# Reading a nanobody interface with a Bacillales WYL domain protein

The starting design is a nanobody (VHH) that meets its target, a WYL domain-containing protein from Bacillales, through all three CDR loops. The structures and changes in binding described here all come from computation, not experiment.

Target sequence: MPASRACSILKELLEAALEQRVVTIAYEAASRRERMIQPLGLYTMNGLWYCQAYCFLAEDYRVFRVDRVKDFSHEADQSRRLDTTEEHIQTWILRTDESEALELEVDLTPEGVRRCQSDLWLSQSVKLREDGSGTIRTMMSASYAPWAVHFFLGFGTEANVKHPSAVREQIQSKLREMLNQYADSK

Starting nanobody, numbered sequentially along the chain: QVQLVESGGGLVQAGDSLRLSCAASGRADSIENYAWFRQAPGKEREFVAAINWLYDSKYYADSVRGRFTISKDNAKNTVNLRMNSLKSEDTAIYYCAADPETFVNTRYRERHFEYWGQGTQVTVSS

Here is the predicted structure of the unmutated complex.
């Protein structure tokens, strides 16, 4: 049982996201505070699992590395639960965020579509094509541009962010930096 | 526990440059966000710049964008703030802040950071 604790926590976070439940976690030894969170979805990047969540301590959205979750509890105030249907999440984010709203437009390969389906925030925004490819067109707060850059850059060639230009340009800048790292093999 | 130590402050004239450094020690490998805040006399502490490890992204307050650059040195667990074209309005105590959570937006509030340095004074004479 102890050897599979991280796997157990991953399962519990995924189930809470699917069931729209609020949970309590102890996150990484660098912080002593327990957090009441509502998981929204999980994804992998660079061999690690990440949990997108609303953090009630921060009163804002956060991403948690699953391997840094030290304890998990179902004991949490479910009356604080956010309605995480696509329409309510988008409306809630725009209502609670005073930053400029921007159109997010992304072209997705079939594999890109599959990766988005585990994300409660974006999964309902995907418009499918017959070949399994798709597009996202939705509104996002400008303050979330760094998240969008991180999220879609991780898709590699499976996603192409068309708008907003701030996200697209930051992705281009990151790709140039990465290409430069490989320009001289020393 | 994480300890943050700022250095590089001092007295300079308007138009000069300074470089602040923040050395992180202890459990610093668990930190995902570093930020600089500053507090001028009689004012509340305000956000200056942040760097996010997961996103490898940098964000600046409007008052310093284009003049200040935040950067990191992965080998030394240090975060730097290069301040160019300093103005008298930049006079403040500058604080390094750190937090293990990954922020998904650019709303950097004082209460979001668990660890703080003791600050370094920057004084810009006109």
């Amino acid at each position: 049982m102890p050897a599979s604790r991280a796997c157990s926590i991953l399962k519990e976070l995924l189930e809470a996201a699917l069931e729209q439940r609020v949970v309590t976690i102890a996150y990484e030894a660098a912080s002593r505070r327990e957090r009441m969170i509502q998981p929204l979805g999980l994804y992998t990047m660079n061999g690690l699992w990440y949990c997108q969540a609303y953090c009630f301590l921060a009163e804002d959205y956060r991403v948690f590395r699953v391997d840094r979750v030290k304890d998990f509890s179902h004991e949490a105030d479910q009356s604080r639960r956010l309605d995480t249907t696509e329409e309510h999440i988008q409306t809630w984010i725009l209502r609670t965020d005073e930053s400029e709203a921007l159109e997010l437009e992304v072209d997705l390969t079939p594999e890109g579509v599959r990766r988005c389906q585990s994300d409660l925030w974006l999964s309902q925004s995907v418009k499918l094509r017959e070949d399994g490819s798709g597009t996202i067109r939705t509104m996002m707060s400008a303050s979330y541009a760094p998240w969008a850059v991180h999220f879609f850059l991780g898709f590699g060639t499976e996603a192409n962010v068309k708008h907003p230009s701030a996200v697209r340009e930051q992705i281009q800048s990151k790709l140039r930096e990465m290409l430069n790292q490989y320009a001289d093999s020393k | 526990q994480v300890q943050l130590v700022e250095s590089g402050g001092g007295l300079v004239q308007a138009g000069d440059s300074l470089r602040l450094s923040c050395a992180a020690s202890g459990r610093a490998d668990s930190i995902e966000n570093y930020a600089w805040f500053r507090q001028a006399p009689g004012k509340e502490r305000e956000f200056v710049a942040a760097i996010n490890w997961l996103y490898d992204s940098k964000y600046y307050a409007d008052s310093v964008r284009g003049r200040f650059t935040i950067s990191k040195d992965n080998a030394k667990n240090t975060v730097n703030l290069r301040m160019n074209s300093l103005k008298s309005e930049d006079t403040a105590i500058y604080y390094c802040a750190a937090d293990p959570e990954t922020f998904v937006n650019t709303r950097y509030r004082e209460r979001h950071f668990e660890y703080w340095g003791q600050g370094t004074q920057v004084t810009v004479s006109s």

CDR3 lies along a target strand, with the backbone of binder Thr102 hydrogen-bonded to that of target Val63. In CDR2, binder Leu54 and Tyr55 rest against a helix carrying target His150, while CDR1 forms salt bridges with target Glu28 and Arg68. Each candidate makes one replacement in the reference, meaning the best design so far.

## Candidate 1

Where does Y55W land relative to the starting design?

Above it, in predicted binding. Binder Tyr55, in CDR2, lies against target Pro146, Trp147 and His150. Tryptophan gives up Pro146 but keeps the other two, reaches target Tyr50 and hydrogen-bonds to His150. A broad ring plausibly suits these aromatic neighbours. Y55W enters the reference.

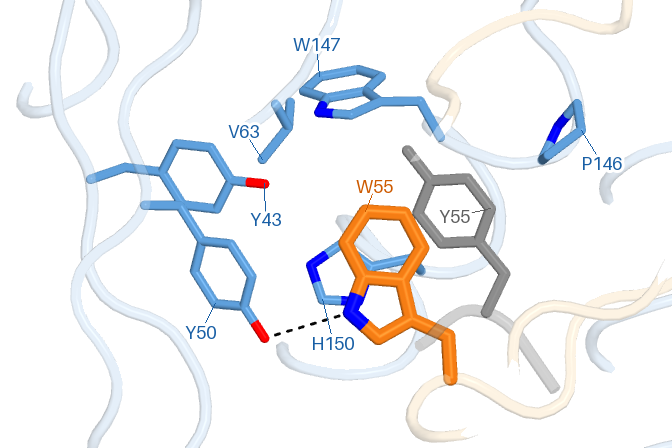
Y55W near target Tyr50, Pro146, Trp147 and His150, with the old side chain gray, the new one orange and target residues blue. Each close-up shows one of several predicted models, with close polar atoms joined by dashes; a bond that most other predictions lack is treated as absent in the text.

## Candidate 2

Is binding to the target diminished by W55H?

Yes, the prediction is that it is greatly diminished. Binder Trp55 touches target Tyr50, Trp147 and His150, but histidine yields no reliable model of the complex, so its contacts cannot be read. Its smaller, more polar ring may cover this patch poorly. Trp55 stays.

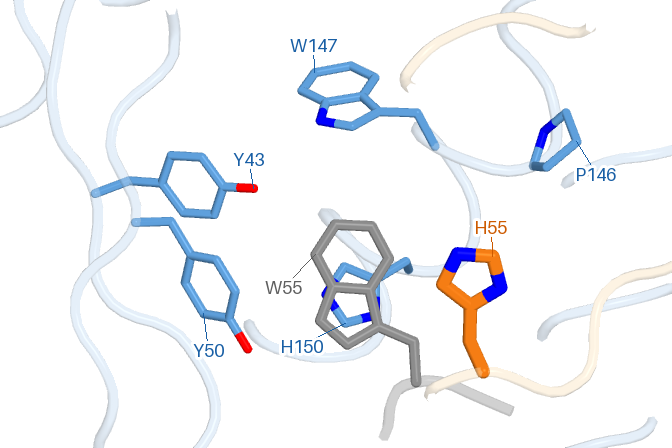
W55H with target Tyr50, Pro146, Trp147 and His150.

## Candidate 3

Is D56I expected to keep, gain or lose binding?

It is likely to lose a great deal. Binder Asp56, in CDR2, forms a salt bridge with Lys174 on a target helix. Isoleucine touches Lys174 and target Leu153 but cannot pair with a charge. Binder Ser57 and Lys58 find new contacts, while in CDR3 the hydrogen bonds from Asn105 and Arg107 to target Tyr144 disappear. Nonpolar contact seems a poor exchange for the salt bridge, and Asp56 is retained.

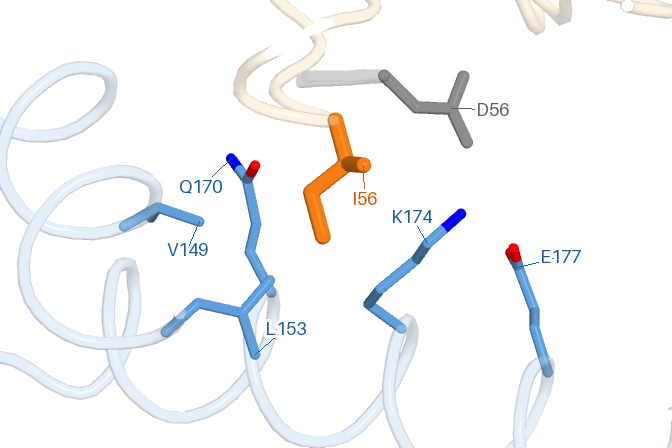
D56I with target Leu153, Gln170, Lys174 and Glu177.

## Candidate 4

Can E101V out-bind the reference?

Yes, according to the prediction. Binder Glu101, in CDR3, forms salt bridges with target Arg35 and Arg62 and lies against Phe64. Valine gives up the bridges, stays against Arg62 and Phe64, and adds target Tyr27. Nearby, binder Val104 trades target Arg62 for Trp92.

Shielding a carboxylate from water is costly, so a compact hydrophobic group may suit this partly aromatic spot better, even with arginines close by. E101V is carried forward alongside Y55W.

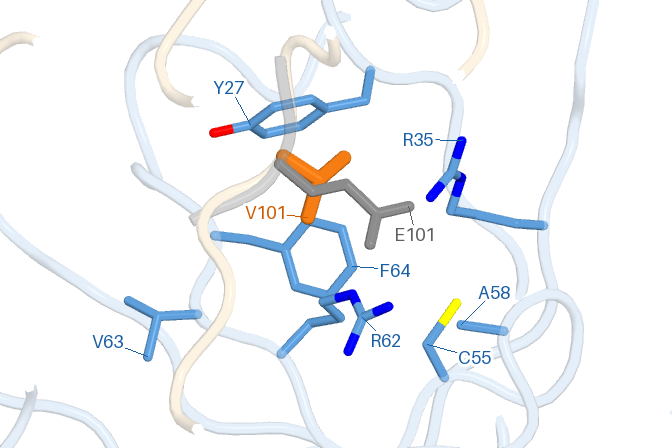
E101V with target Tyr27, Arg35, Arg62 and Phe64.

## Candidate 5

What is the verdict on R107E?

Strongly detrimental to predicted binding. Binder Arg107, in CDR3, forms salt bridges with target Asp60 and Asp97 and hydrogen bonds with Ser143 and Tyr144. Glutamate holds no lasting contact, probably because it brings negative charge to an already acidic patch. A new bridge from binder Glu114 to target Arg35 does not make up the loss. The reference keeps Arg107.

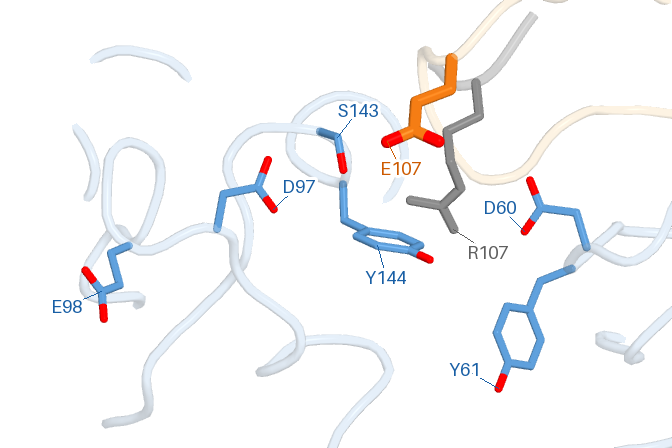
R107E with target Asp60, Asp97, Glu98, Ser143 and Tyr144.

## Candidate 6

Where does N105M fall relative to the reference?

Far below it in modelled binding. Binder Asn105, in CDR3, hydrogen-bonds to target Asp60 and Tyr144 and sits against Ser143. Methionine loses these bonds and settles among target Tyr61, Arg62, Val63, Trp121, Tyr144 and Trp147, with a backbone bond to Tyr61. The nanobody shifts, and its Asp56 loses the bridge to target Lys174. The small amide may help hold the loop in register. Asn105 remains.

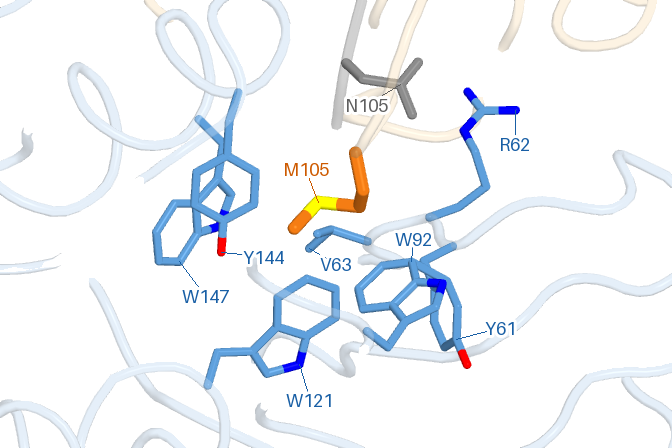
N105M with target Tyr61, Val63, Trp121, Tyr144 and Trp147.

## Candidate 7

Does V104I diminish binding?

No, binding is predicted to be enhanced. Binder Val104, in CDR3, nestles among target Tyr61, Val63, Trp92, Tyr144 and Trp147. Isoleucine keeps all but Trp92, and binder Arg107 loses its hydrogen bond to target Ser143. These contacts do not explain the gain, though an extra carbon may fill the hydrophobic pocket more snugly. V104I joins Y55W and E101V in the reference.

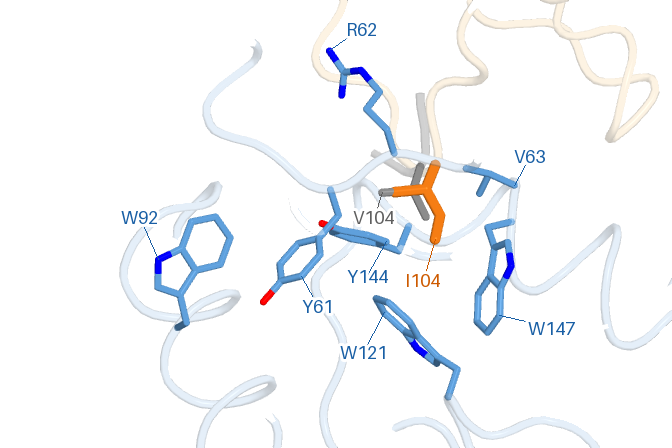
V104I with target Tyr61, Val63, Trp92, Tyr144 and Trp147.

## Candidate 8

Should W55Y be expected to keep, gain or lose binding?

It is likely to gain. In the current reference, binder Trp55 touches target Val63, Trp147 and His150, without its earlier hydrogen bond. Tyrosine exchanges Val63 for Pro146, and binder Leu54 regains contact with His150, although binder Glu32 loses a bridge to target Arg65.

This reverses the first replacement, but CDR3 has changed in the meantime, so the preferred ring may depend on the rest of the interface. Tyr55 is restored, and the reference now carries E101V+V104I.

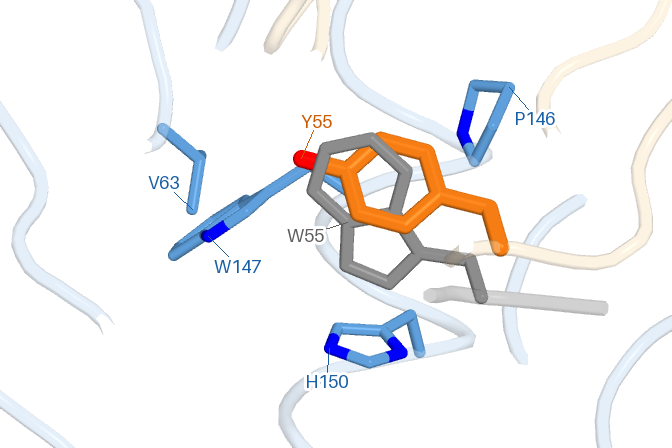
W55Y with target Val63, Pro146, Trp147 and His150.

## Candidate 9

Can N105Y bind more tightly than the reference?

No, it is predicted to fall far short. Like binder Asn105, tyrosine touches target Ser143 and Tyr144, but it makes neither hydrogen bond to Asp60 or Tyr144. Binder Arg107 also loses its bridge to target Asp60 and gains one to Glu98. The bulky ring appears to disturb a closely fitted polar network. The reference is unchanged.

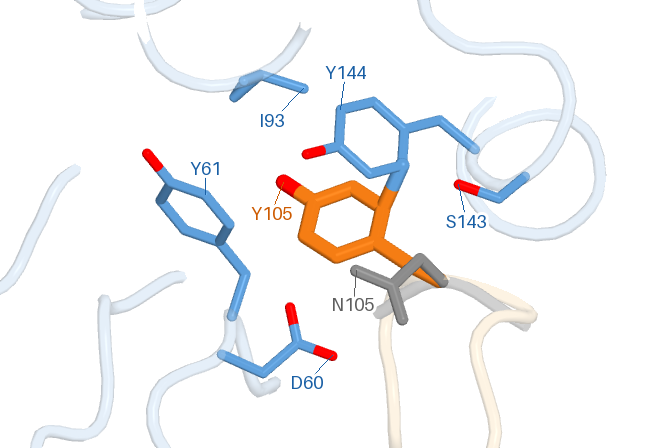
N105Y with target Asp60, Ser143 and Tyr144.

## Candidate 10

How should N105L be judged?

As highly detrimental, by prediction. Leucine is close to asparagine in size, but its side chain cannot hydrogen-bond to target Asp60 or Tyr144. It lodges among target Tyr61, Arg62, Val63, Tyr144 and Trp147, much as methionine does. The nanobody again moves, and its Leu54 leaves target Tyr50 and His150. Suitable size alone seems insufficient, and Asn105 stays.

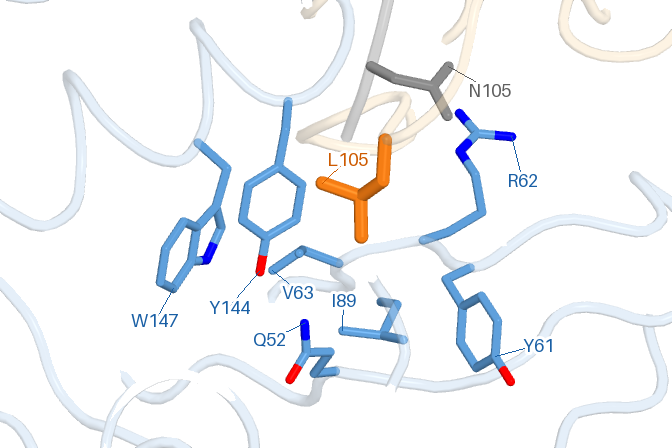
N105L with target Tyr61, Arg62, Val63, Tyr144 and Trp147.

## Candidate 11

Where does D56Y stand against the reference?

Far below it in predicted binding. Tyrosine preserves the backbone hydrogen bond that binder Asp56 makes with target Lys174, but loses the salt bridge. Binder Arg107 gains a bridge to target Asp97, without rescuing the candidate. Together with the isoleucine result, this suggests that the negative charge matters. Asp56 is kept.

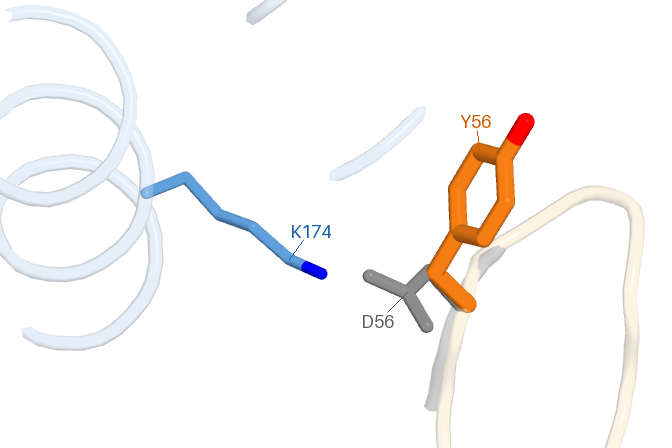
D56Y with target Lys174.

## Candidate 12

Is binding weakened by N105H?

Yes, it is computed to be much weaker. Histidine keeps binder Asn105's hydrogen bond to target Asp60 and its contact with Ser143 and Tyr144, but not the hydrogen bond to Tyr144. Further along CDR3, binder Arg111 loses its bridge to target Glu59, and His112 its bond to the backbone of target Ala58. Polarity alone is apparently not enough, and the amide's particular geometry may be needed. The reference stands.

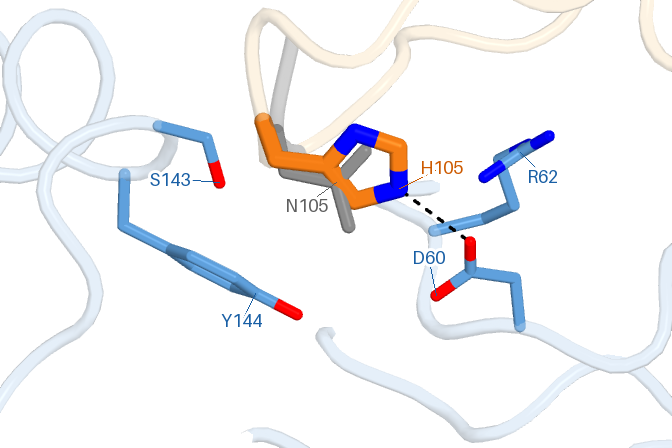
N105H with target Asp60, Arg62, Ser143 and Tyr144.

## Candidate 13

Is E32N likely to keep, gain or lose binding?

It is expected to keep about the same binding. Binder Glu32, in CDR1, forms a salt bridge with target Arg68, which asparagine only grazes. Binder Arg27 and Ser30 lose their bonds to target Glu28, while Ser30 settles against Arg68 and CDR2 gains contacts with target Pro146 and His150. Either the bridge contributes little or the new contacts offset it. With no gain, Glu32 stays.

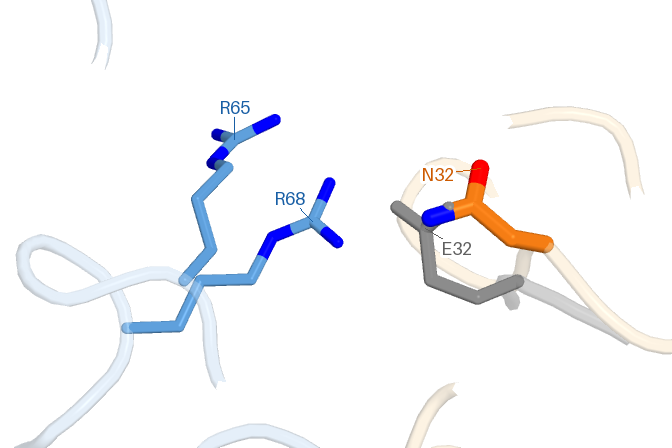
E32N with target Arg65 and Arg68.

## Candidate 14

Can Y55F out-bind the reference?

No, the prediction is roughly a tie. Phenylalanine rests against target Pro146, Trp147 and His150 just as binder Tyr55 does, and binder Arg107 gains hydrogen bonds to target Ser143 and Tyr144. The ring appears to do the work at position 55, with little help from the hydroxyl. Tyr55 is retained.

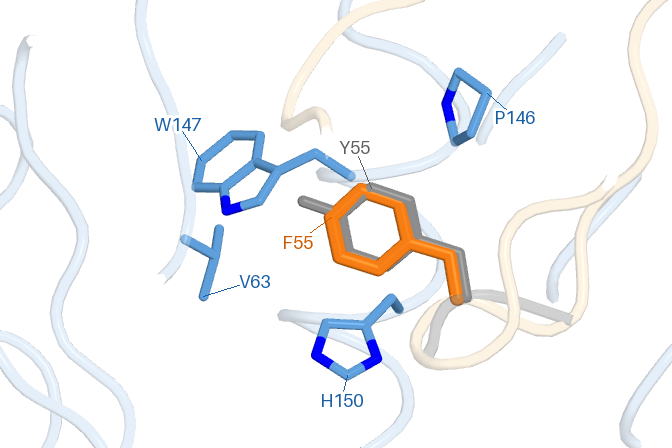
Y55F with target Val63, Pro146, Trp147 and His150.

## Candidate 15

What is the verdict on S57G?

Detrimental to predicted binding. Binder Ser57, in CDR2, only brushes target Pro146, and glycine makes no persistent contact. So faint a contact hardly explains the drop, but glycine's flexibility may loosen the loop that presents binder Tyr55 and Asp56. Ser57 remains.

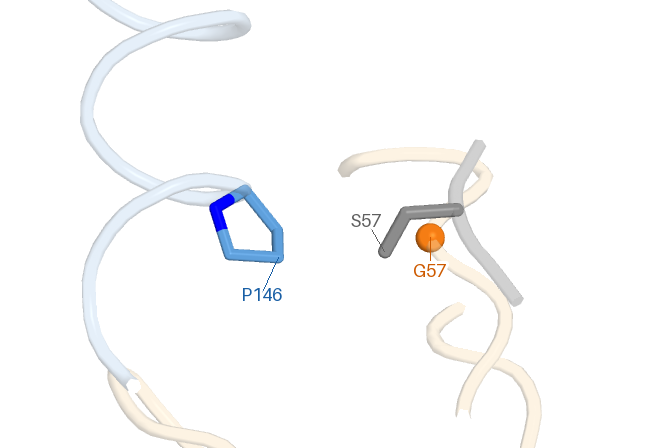
S57G with target Pro146.

## The resulting design

The best design overall is E101V+V104I, from candidate 8. It is predicted to bind far better than the starting nanobody, and its interface is modelled with confidence.

Final sequence: QVQLVESGGGLVQAGDSLRLSCAASGRADSIENYAWFRQAPGKEREFVAAINWLYDSKYYADSVRGRFTISKDNAKNTVNLRMNSLKSEDTAIYYCAADPVTFINTRYRERHFEYWGQGTQVTVSS

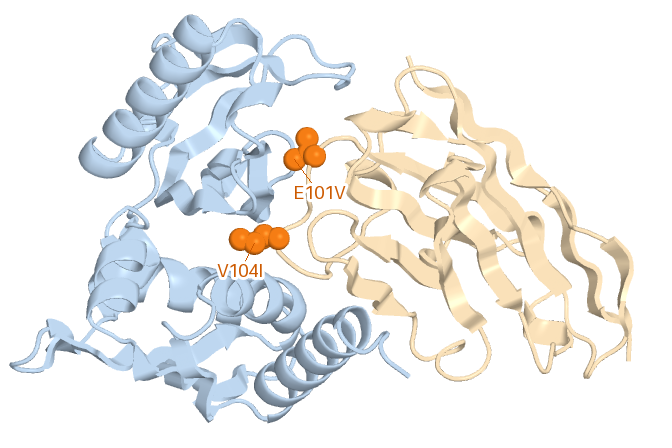
The whole final complex, with the target pale blue, the binder pale orange and the side chains that differ from the start as orange spheres.

## What this target wants from a binder

In CDR3, the predictions favor branched hydrophobic side chains on either side of the backbone pairing with target Val63. Binder Val101 lies against target Tyr27 and Phe64, and binder Ile104 sits among target Tyr61, Val63, Tyr144 and Trp147. Immediately afterwards the preference turns polar, with binder Asn105 bonding to target Asp60 and Tyr144, and binder Arg107 supplying positive charge near Asp60 and Asp97.

In CDR2, they favor a sizeable aromatic ring at position 55, against target Trp147 and His150. Tyrosine and phenylalanine serve about equally, while tryptophan's merit seems to depend on context. Binder Asp56 is favored opposite target Lys174.

The predictions argue against histidine at binder position 55, isoleucine or tyrosine at 56, glycine at 57, hydrophobic or ring-bearing substitutes at 105, and charge reversal at 107. Salt bridges need judging individually: those from binder positions 56 and 107 appear worth protecting, the one from 32 seems dispensable, and those from 101 are better traded for hydrophobic contact.